Student: The target is endoglucanase from Acetivibrio cellulolyticus.

Target sequence: MQTGFNLSIDTVEGNPGSSVVVPVKLSGISKNGISTADFTVTYDATKLEYISGDAGSIVTNPGVNFGINKESDGKLKVLFLDYTMSTGYISTDGVFANLNFNIKSSAAIGSKAEVSISGTPTFGDSTLTPVVAKVTNGAVNLE

Starting nanobody: QVQLVESGGGLVQPGRSLRLSCAASGYTDGLYYAAWYRQAPGKQRELVASILLPDTIHYADSVKGRFTISRDNGKNTVYLQMNSLKPEDTAVYYCNVGVRGYWGQGTQVTVSS

Backbone model:
């Protein structure tokens, strides 16, 4: 039902005291691809401890083009830039990043830890033209 | 009004060192992306070094082990330490910051006897 370019964070389930992976996905990528991405993820730091973020399978040359940094508890900056400035754009829908969290043992069963895009994400295609994303936020449901 | 000013270039003998600086005035978003490119006469501009967030640093094979990119976000400044310079490093060096590609005017580096 949803059309156009989308940035989505999955909703997943996990147990207090264990770890979980939250995928961040891109869909509706046009033939011009995605050459730049800059966005902020916020997460409920009262329930989740950030471990690491890995580039998803759609990310080209991730050792060079992809970076993620924890700015503070609950705040991650995520960046992608095709360093060739031409041919290294992302052309395939799929997982853009995998966010690895520990679920705090103190987190209440039956509660929800939100994982959301903060502010307006910035994307550009291979012609460096802005691409507007529809955002779908995610969460970790605690069971 | 973002302005990038490269400095630190010059004429040096092979085997010497130079340190390039790129001051990014008017840029307030933090230096999450910074890169140095170079262009020799008659050649295409090529990536020399890049830093994307603190943990992702890349160097061209021709400079790996000799050049080091760094940044000081407090001063909005990007650096390129160039050691063991060779004549083939002769080029105009450009800095690039920000996801939308702010560029400087370039600084000439000439390595010759």
């Amino acid at each position: 039902m949803q059309t156009g370019f989308n940035l989505s964070i999955d909703t997943v389930e996990g147990n207090p005291g264990s770890s979980v992976v939250v995928p961040v996905k891109l869909s509706g990528i046009s033939k011009n691809g995605i050459s730049t991405a800059d966005f902020t993820v916020t997460y409920d730091a009262t329930k989740l401890e950030y471990i690491s973020g890995d580039a998803g399978s759609i990310v080209t040359n991730p050792g060079v083009n992809f970076g993620i940094n924890k700015e503070s508890d609950g705040k991650l900056k995520v960046l992608f830039l095709d360093y060739t400035m031409s041919t290294g754009y992302i052309s395939t829908d799929g997982v853009f990043a995998n966010l690895n969290f520990n679920i705090k043992s103190s987190a209440a069963i039956g509660s929800k830890a939100e994982v959301s895009i903060s502010g307006t994400p910035t994307f550009g295609d291979s012609t460096l033209t802005p691409v507007v994303a529809k955002v779908t936020n995610g969460a970790v449901n605690l069971e | 009004q973002v302005q990038l000013v490269e400095s630190g270039g010059g004429l040096v003998q092979p085997g010497r060192s130079l340190r390039l600086s790129c001051a990014a005035s008017g840029y307030t978003d933090g230096l999450y992306y910074a890169a140095w490119y170079r262009q020799a006469p008659g050649k295409q501009r090529e990536l020399v070094a890049s830093i994307l967030l603190p943990d992702t640093i890349h160097y061209a094979d021709s400079v790996k082990g000799r050049f080091t990119i760094s940044r000081d976000n407090g001063k909005n400044t990007v650096y390129l330490q160039m050691n063991s310079l060779k004549p083939e490093d002769t080029a105009v060096y450009y800095c690039n910051v920000g996801v939308r590609g702010y560029w400087g005017q370039g600084t000439q580096v000439t390595v010759s006897s």

Tutor: All structures and binding effects here are model predictions, so experiments might show something different.

Student: In the first trial, binder H58 in CDR2 rests against target V64. Would H58K hurt binding?

Tutor: Yes, it's predicted to hurt, so the starting design remains the baseline. No reliable pose emerges. Perhaps a flexible, charged lysine covers that valine less well than a ring does.

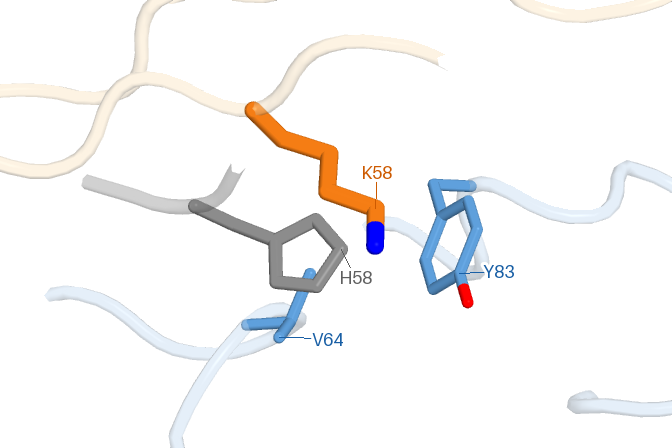
H58K near target V64 and Y83, with the old side chain gray, the new one orange and target residues blue. Dashes in these pictures mark polar contacts in a single prediction; only those that persist from model to model count as bonds in the text.

Student: Binder V99 in CDR3 touches target T36, D38 and L79. Does binding drop with V99S?

Tutor: No, it should hold about steady. Serine gives up that packing, and binder L52 leaves target G67, but a backbone hydrogen bond to target T36 may compensate. The baseline keeps valine.

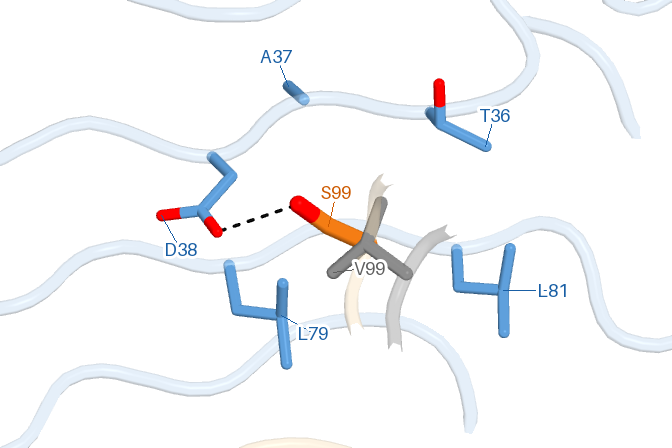
V99S with target T36, D38 and L79.

Student: Binder P54 in CDR2 meets target N69. Is P54F tighter, looser or the same?

Tutor: Looser, by prediction, with no dependable pose. Proline may hold the loop in a shape that phenylalanine cannot maintain.

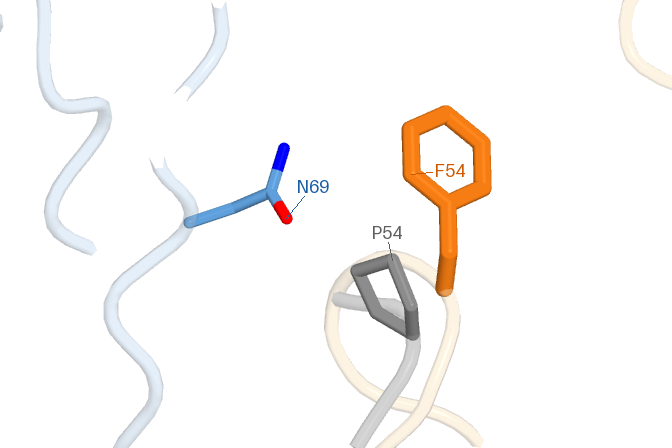
P54F beside target N69.

Student: Binder L53 in CDR2 lies across target G67, N69, K77 and L79. Is L53W a gain, a loss or neutral?

Tutor: A predicted loss. Its placement is uncertain, but a broad, rigid indole may fit poorly against these strands.

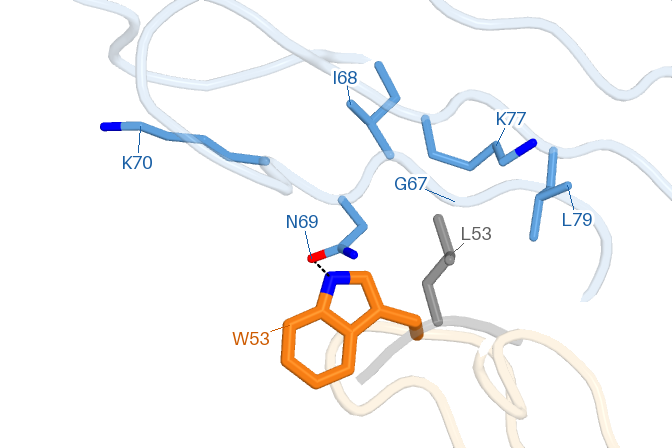
L53W with target G67, N69, K77 and L79.

Student: Back to the binder histidine on target V64: would H58L make a stronger or weaker binder?

Tutor: Weaker, the model suggests, without settling on a pose. Since lysine and leucine both fall short, histidine's shape or polarity may matter more than simple greasiness.

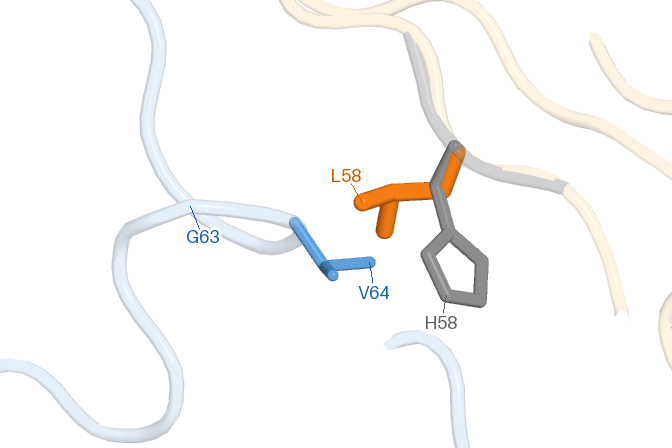
H58L laid onto the baseline pose, near target G63 and V64.

Student: Binder L52 in CDR2 contacts target N65, F66, G67 and L79, next to L53's patch. How does L52V with L53I affect the favourability of binding?

Tutor: It is expected to go down, and no clear pose results. Both replacements branch close to the backbone and may fit the strands less snugly, though neither mutation can be blamed alone.

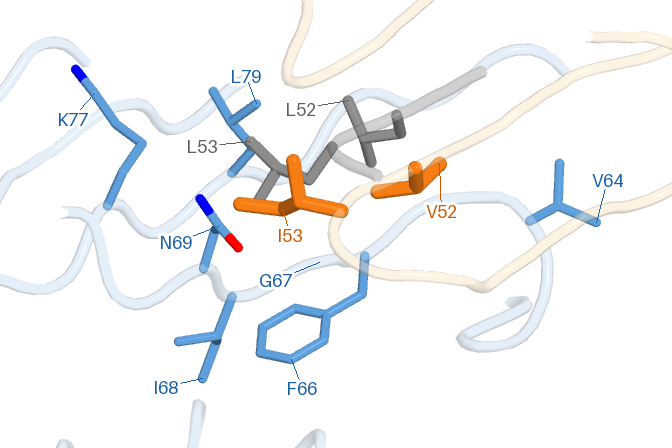
L52V and L53I with target F66, G67, N69 and L79.

Student: Binder T56 in CDR2 also leans on target V64. Would T56S hurt binding?

Tutor: No, it's predicted to have no real effect. Serine only grazes target G63, and binder L53 loses target G67, suggesting that those changes cost little. The baseline keeps threonine.

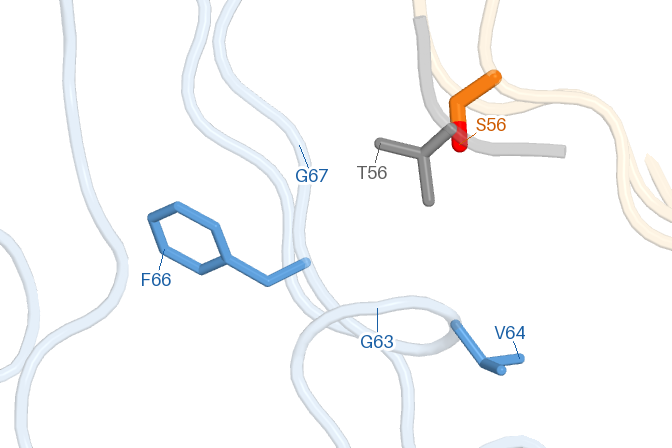
T56S near target G63, V64 and G67.

Student: Judge L53G, which removes the binder side chain lying on target G67, N69, K77 and L79. Does binding drop?

Tutor: Yes, computed binding drops, and the pose is unresolved. Glycine probably leaves that surface uncovered and makes the loop floppier.

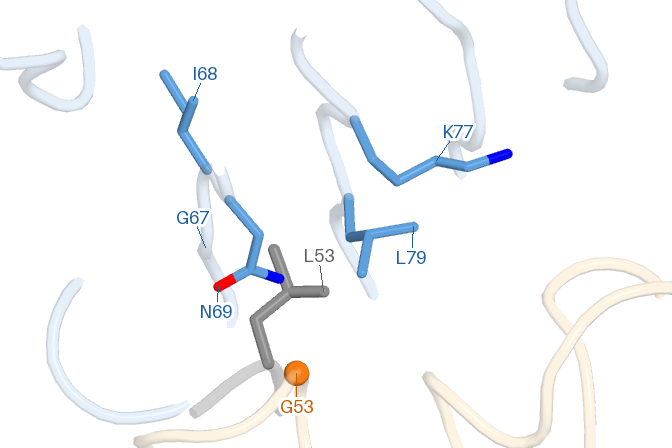
L53G with target G67, N69, K77 and L79.

Student: Binder L52 sits on target N65 to G67 and L79, and binder T56 on target V64. What's the verdict on L52F with T56V?

Tutor: Looser, as modelled. With no trustworthy pose, contacts can't tell us whether the added ring or the lost hydroxyl is responsible.

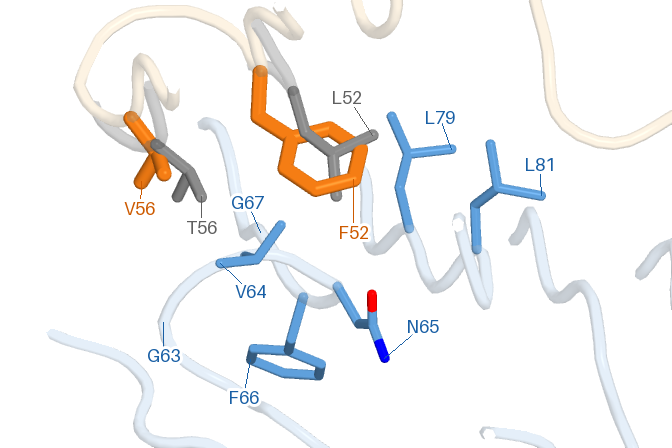
L52F and T56V with target V64, N65, F66 and L79.

Student: In CDR1, binder Y32 hydrogen-bonds to target E71 and lies against E71, K77 and L79, while binder Y33 covers target L81. How would you label Y32E with Y33D?

Tutor: A predicted gain, and the pair enters the baseline. Binder E32 rests on target K77 and forms a salt bridge with it, while binder D33 just brushes target L79, L81 and Y83. The bridge may outweigh repulsion from nearby target D38 and E71, but neither mutation is tested alone.

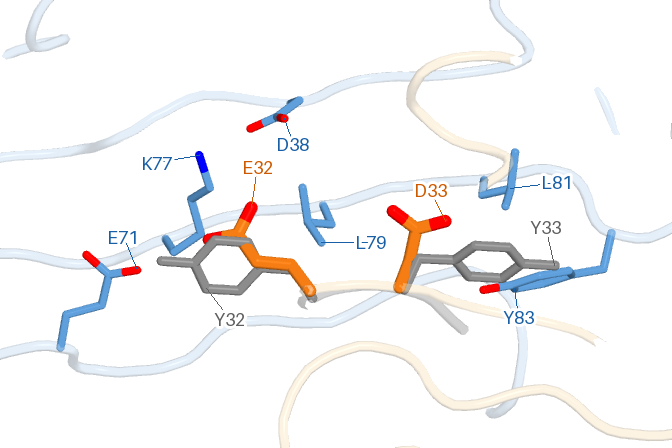
Y32E and Y33D with target D38, E71, K77 and L81.

Student: Take binder L52 and T56 again, along the target stretch from V64 to G67. Would L52F with T56R be stronger or weaker?

Tutor: Much weaker, by prediction. Binder F52 touches target N65, F66, L79 and L81, and binder R56 hydrogen-bonds to the target backbone at P62, G63 and F66. Binder E32 loses its packing against target K77, but the contacts hardly explain so large a fall.

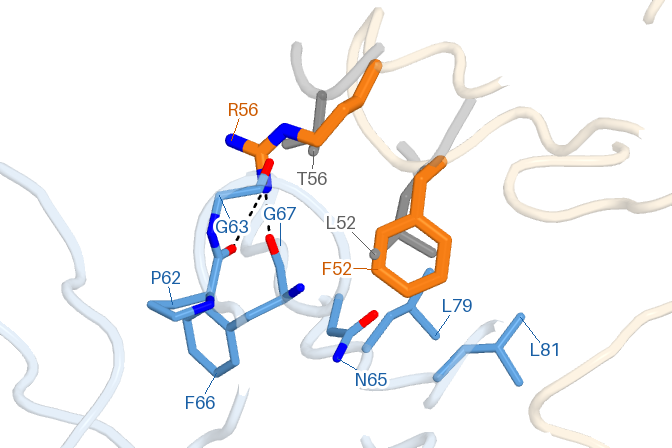
L52F and T56R with target P62, G63, F66 and L79.

Student: Binder R100 in CDR3 has no consistent contact with the target. What does R100L do to the favourability of binding?

Tutor: It goes up sharply in the model, and L100 joins the baseline. Leucine nestles against target T36, M85 and L128, probably burying a largely nonpolar patch that suits arginine poorly. Binder D33 and L52 also gain packing on target L81, and binder Y37 on target Y83, while binder T56 leaves target V64.

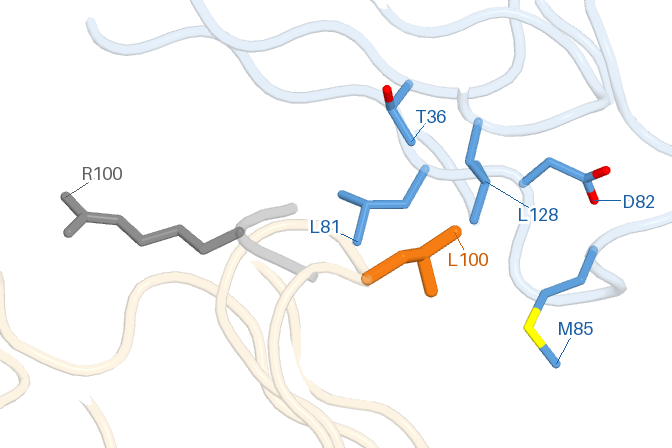
R100L near target T36, M85 and L128, with the old binder laid onto the new pose.

Student: Would P54D, replacing the binder proline against target N69, hurt binding?

Tutor: Yes, it's predicted to hurt badly, leaving no convincing pose. An acid and an aromatic both lose here, which fits the idea that proline shapes the loop.

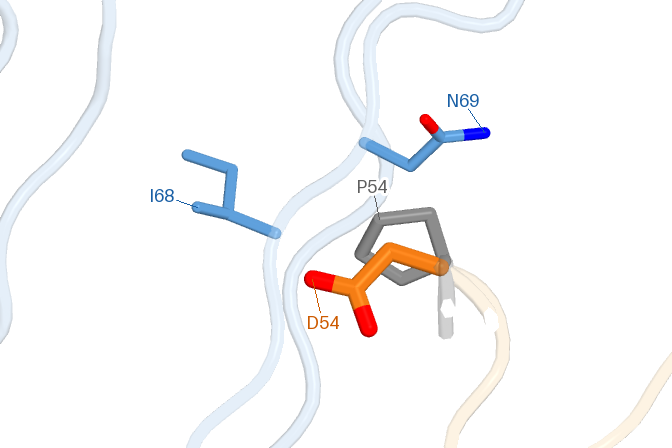
P54D laid onto the baseline pose, beside target I68 and N69.

Student: Binder L53 now touches target G67, I68, N69, K77 and L79. Does binding drop with L53M?

Tutor: No, predicted binding climbs, and M53 goes into the baseline. Methionine trades target G67 for V78 and keeps the rest, although binder E32 loses its packing on target K77. A slender, flexible chain may follow the strands better than a branched or bulky one.

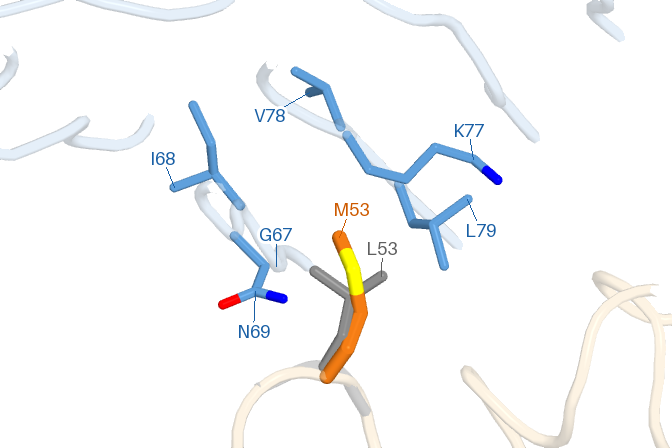
L53M with target I68, N69, K77, V78 and L79.

Student: In CDR2, binder S50 sits against target Y83, which binder I51 only skims. Is S50Y with I51F tighter, looser or the same?

Tutor: Far looser, as computed. Binder Y50 contacts target V64, L81 and Y83 and hydrogen-bonds to V64's backbone, while binder F51 finds no steady partner. Despite other new contacts, the salt bridge to target K77 goes, and binder D33 and A35 lose their packing on target L81 and Y83, respectively. The added bulk may shift the whole binding face.

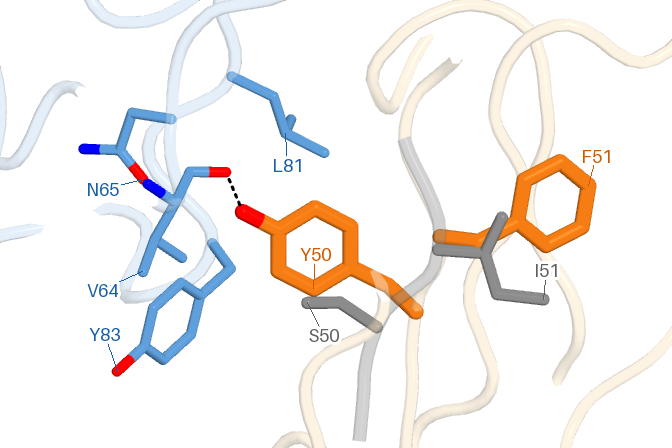
S50Y and I51F with target V64, L81 and Y83.

Student: Binder E32 pairs with target K77, and binder V99 now touches target T36, D38 and L81. Would E32I with V99D be stronger or weaker?

Tutor: It is expected to be much weaker, with no reliable pose. Removing the salt bridge and putting an acid beside target D38 could both contribute.

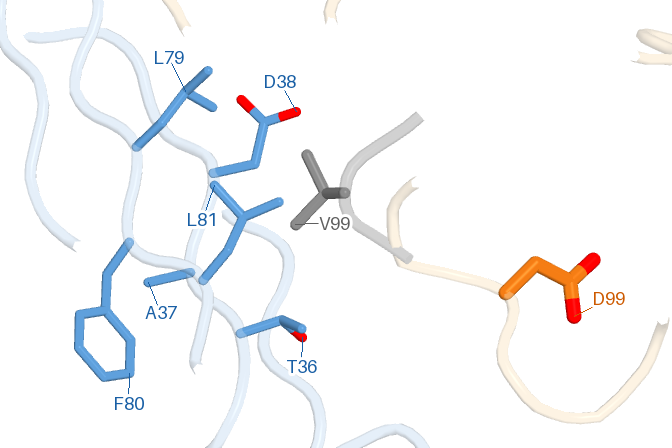
V99D laid onto the baseline pose, near target T36, D38 and L81.

Student: E32L with L52K changes that same partner of target K77, plus the binder leucine on target N65 to G67, L79 and L81. Gain, loss or neutral?

Tutor: A large predicted loss, and the placement is uncertain. Leucine cannot form the bridge, and lysine would probably bury a charge among nonpolar groups. Their shares can't be separated.

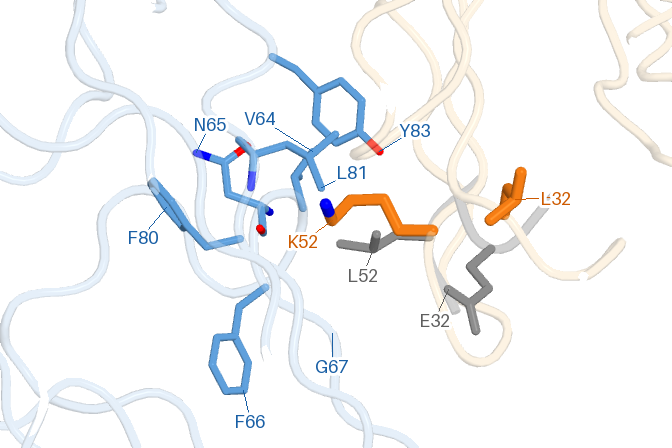
E32L and L52K laid onto the baseline pose, with target N65, F66 and L81.

Student: How is favourability affected by L52F, at that same leucine, with G101Q, at a binder CDR3 glycine lacking steady target contact?

Tutor: It goes down steeply in the prediction. Binder F52 swaps target L81 for Y83, binder Q101 makes no lasting contact, and the salt bridge to target K77 disappears. Every variant containing L52F loses, hinting that the ring is too bulky, though it always comes with another mutation.

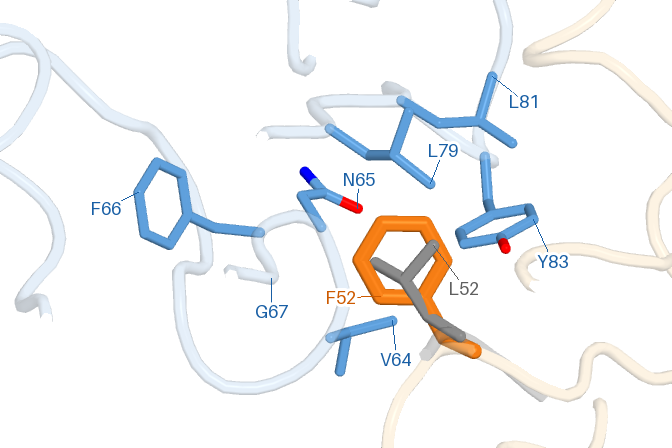
L52F with target N65, F66, G67, L79 and Y83.

Student: Which design comes out best overall?

Tutor: The one carrying Y32E, Y33D, L53M and R100L. It is predicted to bind far better than the start, with a confidently modelled interface.

Final sequence: QVQLVESGGGLVQPGRSLRLSCAASGYTDGLEDAAWYRQAPGKQRELVASILMPDTIHYADSVKGRFTISRDNGKNTVYLQMNSLKPEDTAVYYCNVGVLGYWGQGTQVTVSS

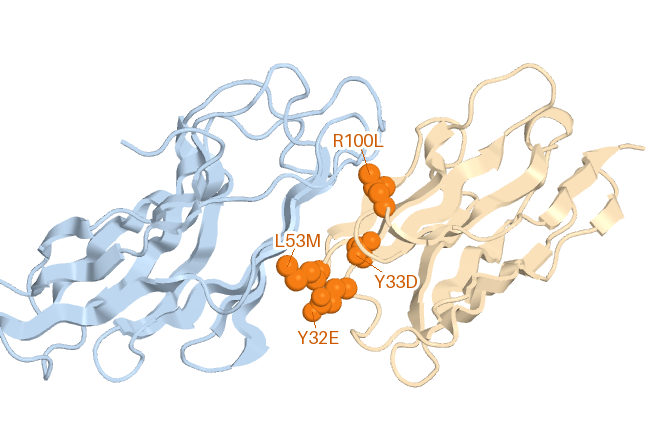
The final complex, with the target pale blue, the binder pale orange and side chains that differ from the start as orange spheres.

Student: So what does this target want from a binder?

Tutor: The predictions favor moderately sized nonpolar side chains over its strands and neighbouring loops. The clearest cases are binder L100 against target T36, L81, M85 and L128, and binder M53 across target I68, N69 and K77 to L79. They also favor the binder's acidic E32 and D33 together, with E32 bridging to target K77.

In CDR2, they favor keeping L52, P54 and H58. Binder A35, Y37, L47, S50 and W103 cover the target loop bearing Y83 and M85, though most go untested. Serine is tolerated at binder positions 56 and 99 in the starting design.

They argue against tryptophan or glycine at binder position 53. On the less direct evidence of paired mutations, they also disfavor aromatic rings at binder positions 50 to 52, lysine at 52, aspartate at 99, and giving up the salt bridge to target K77.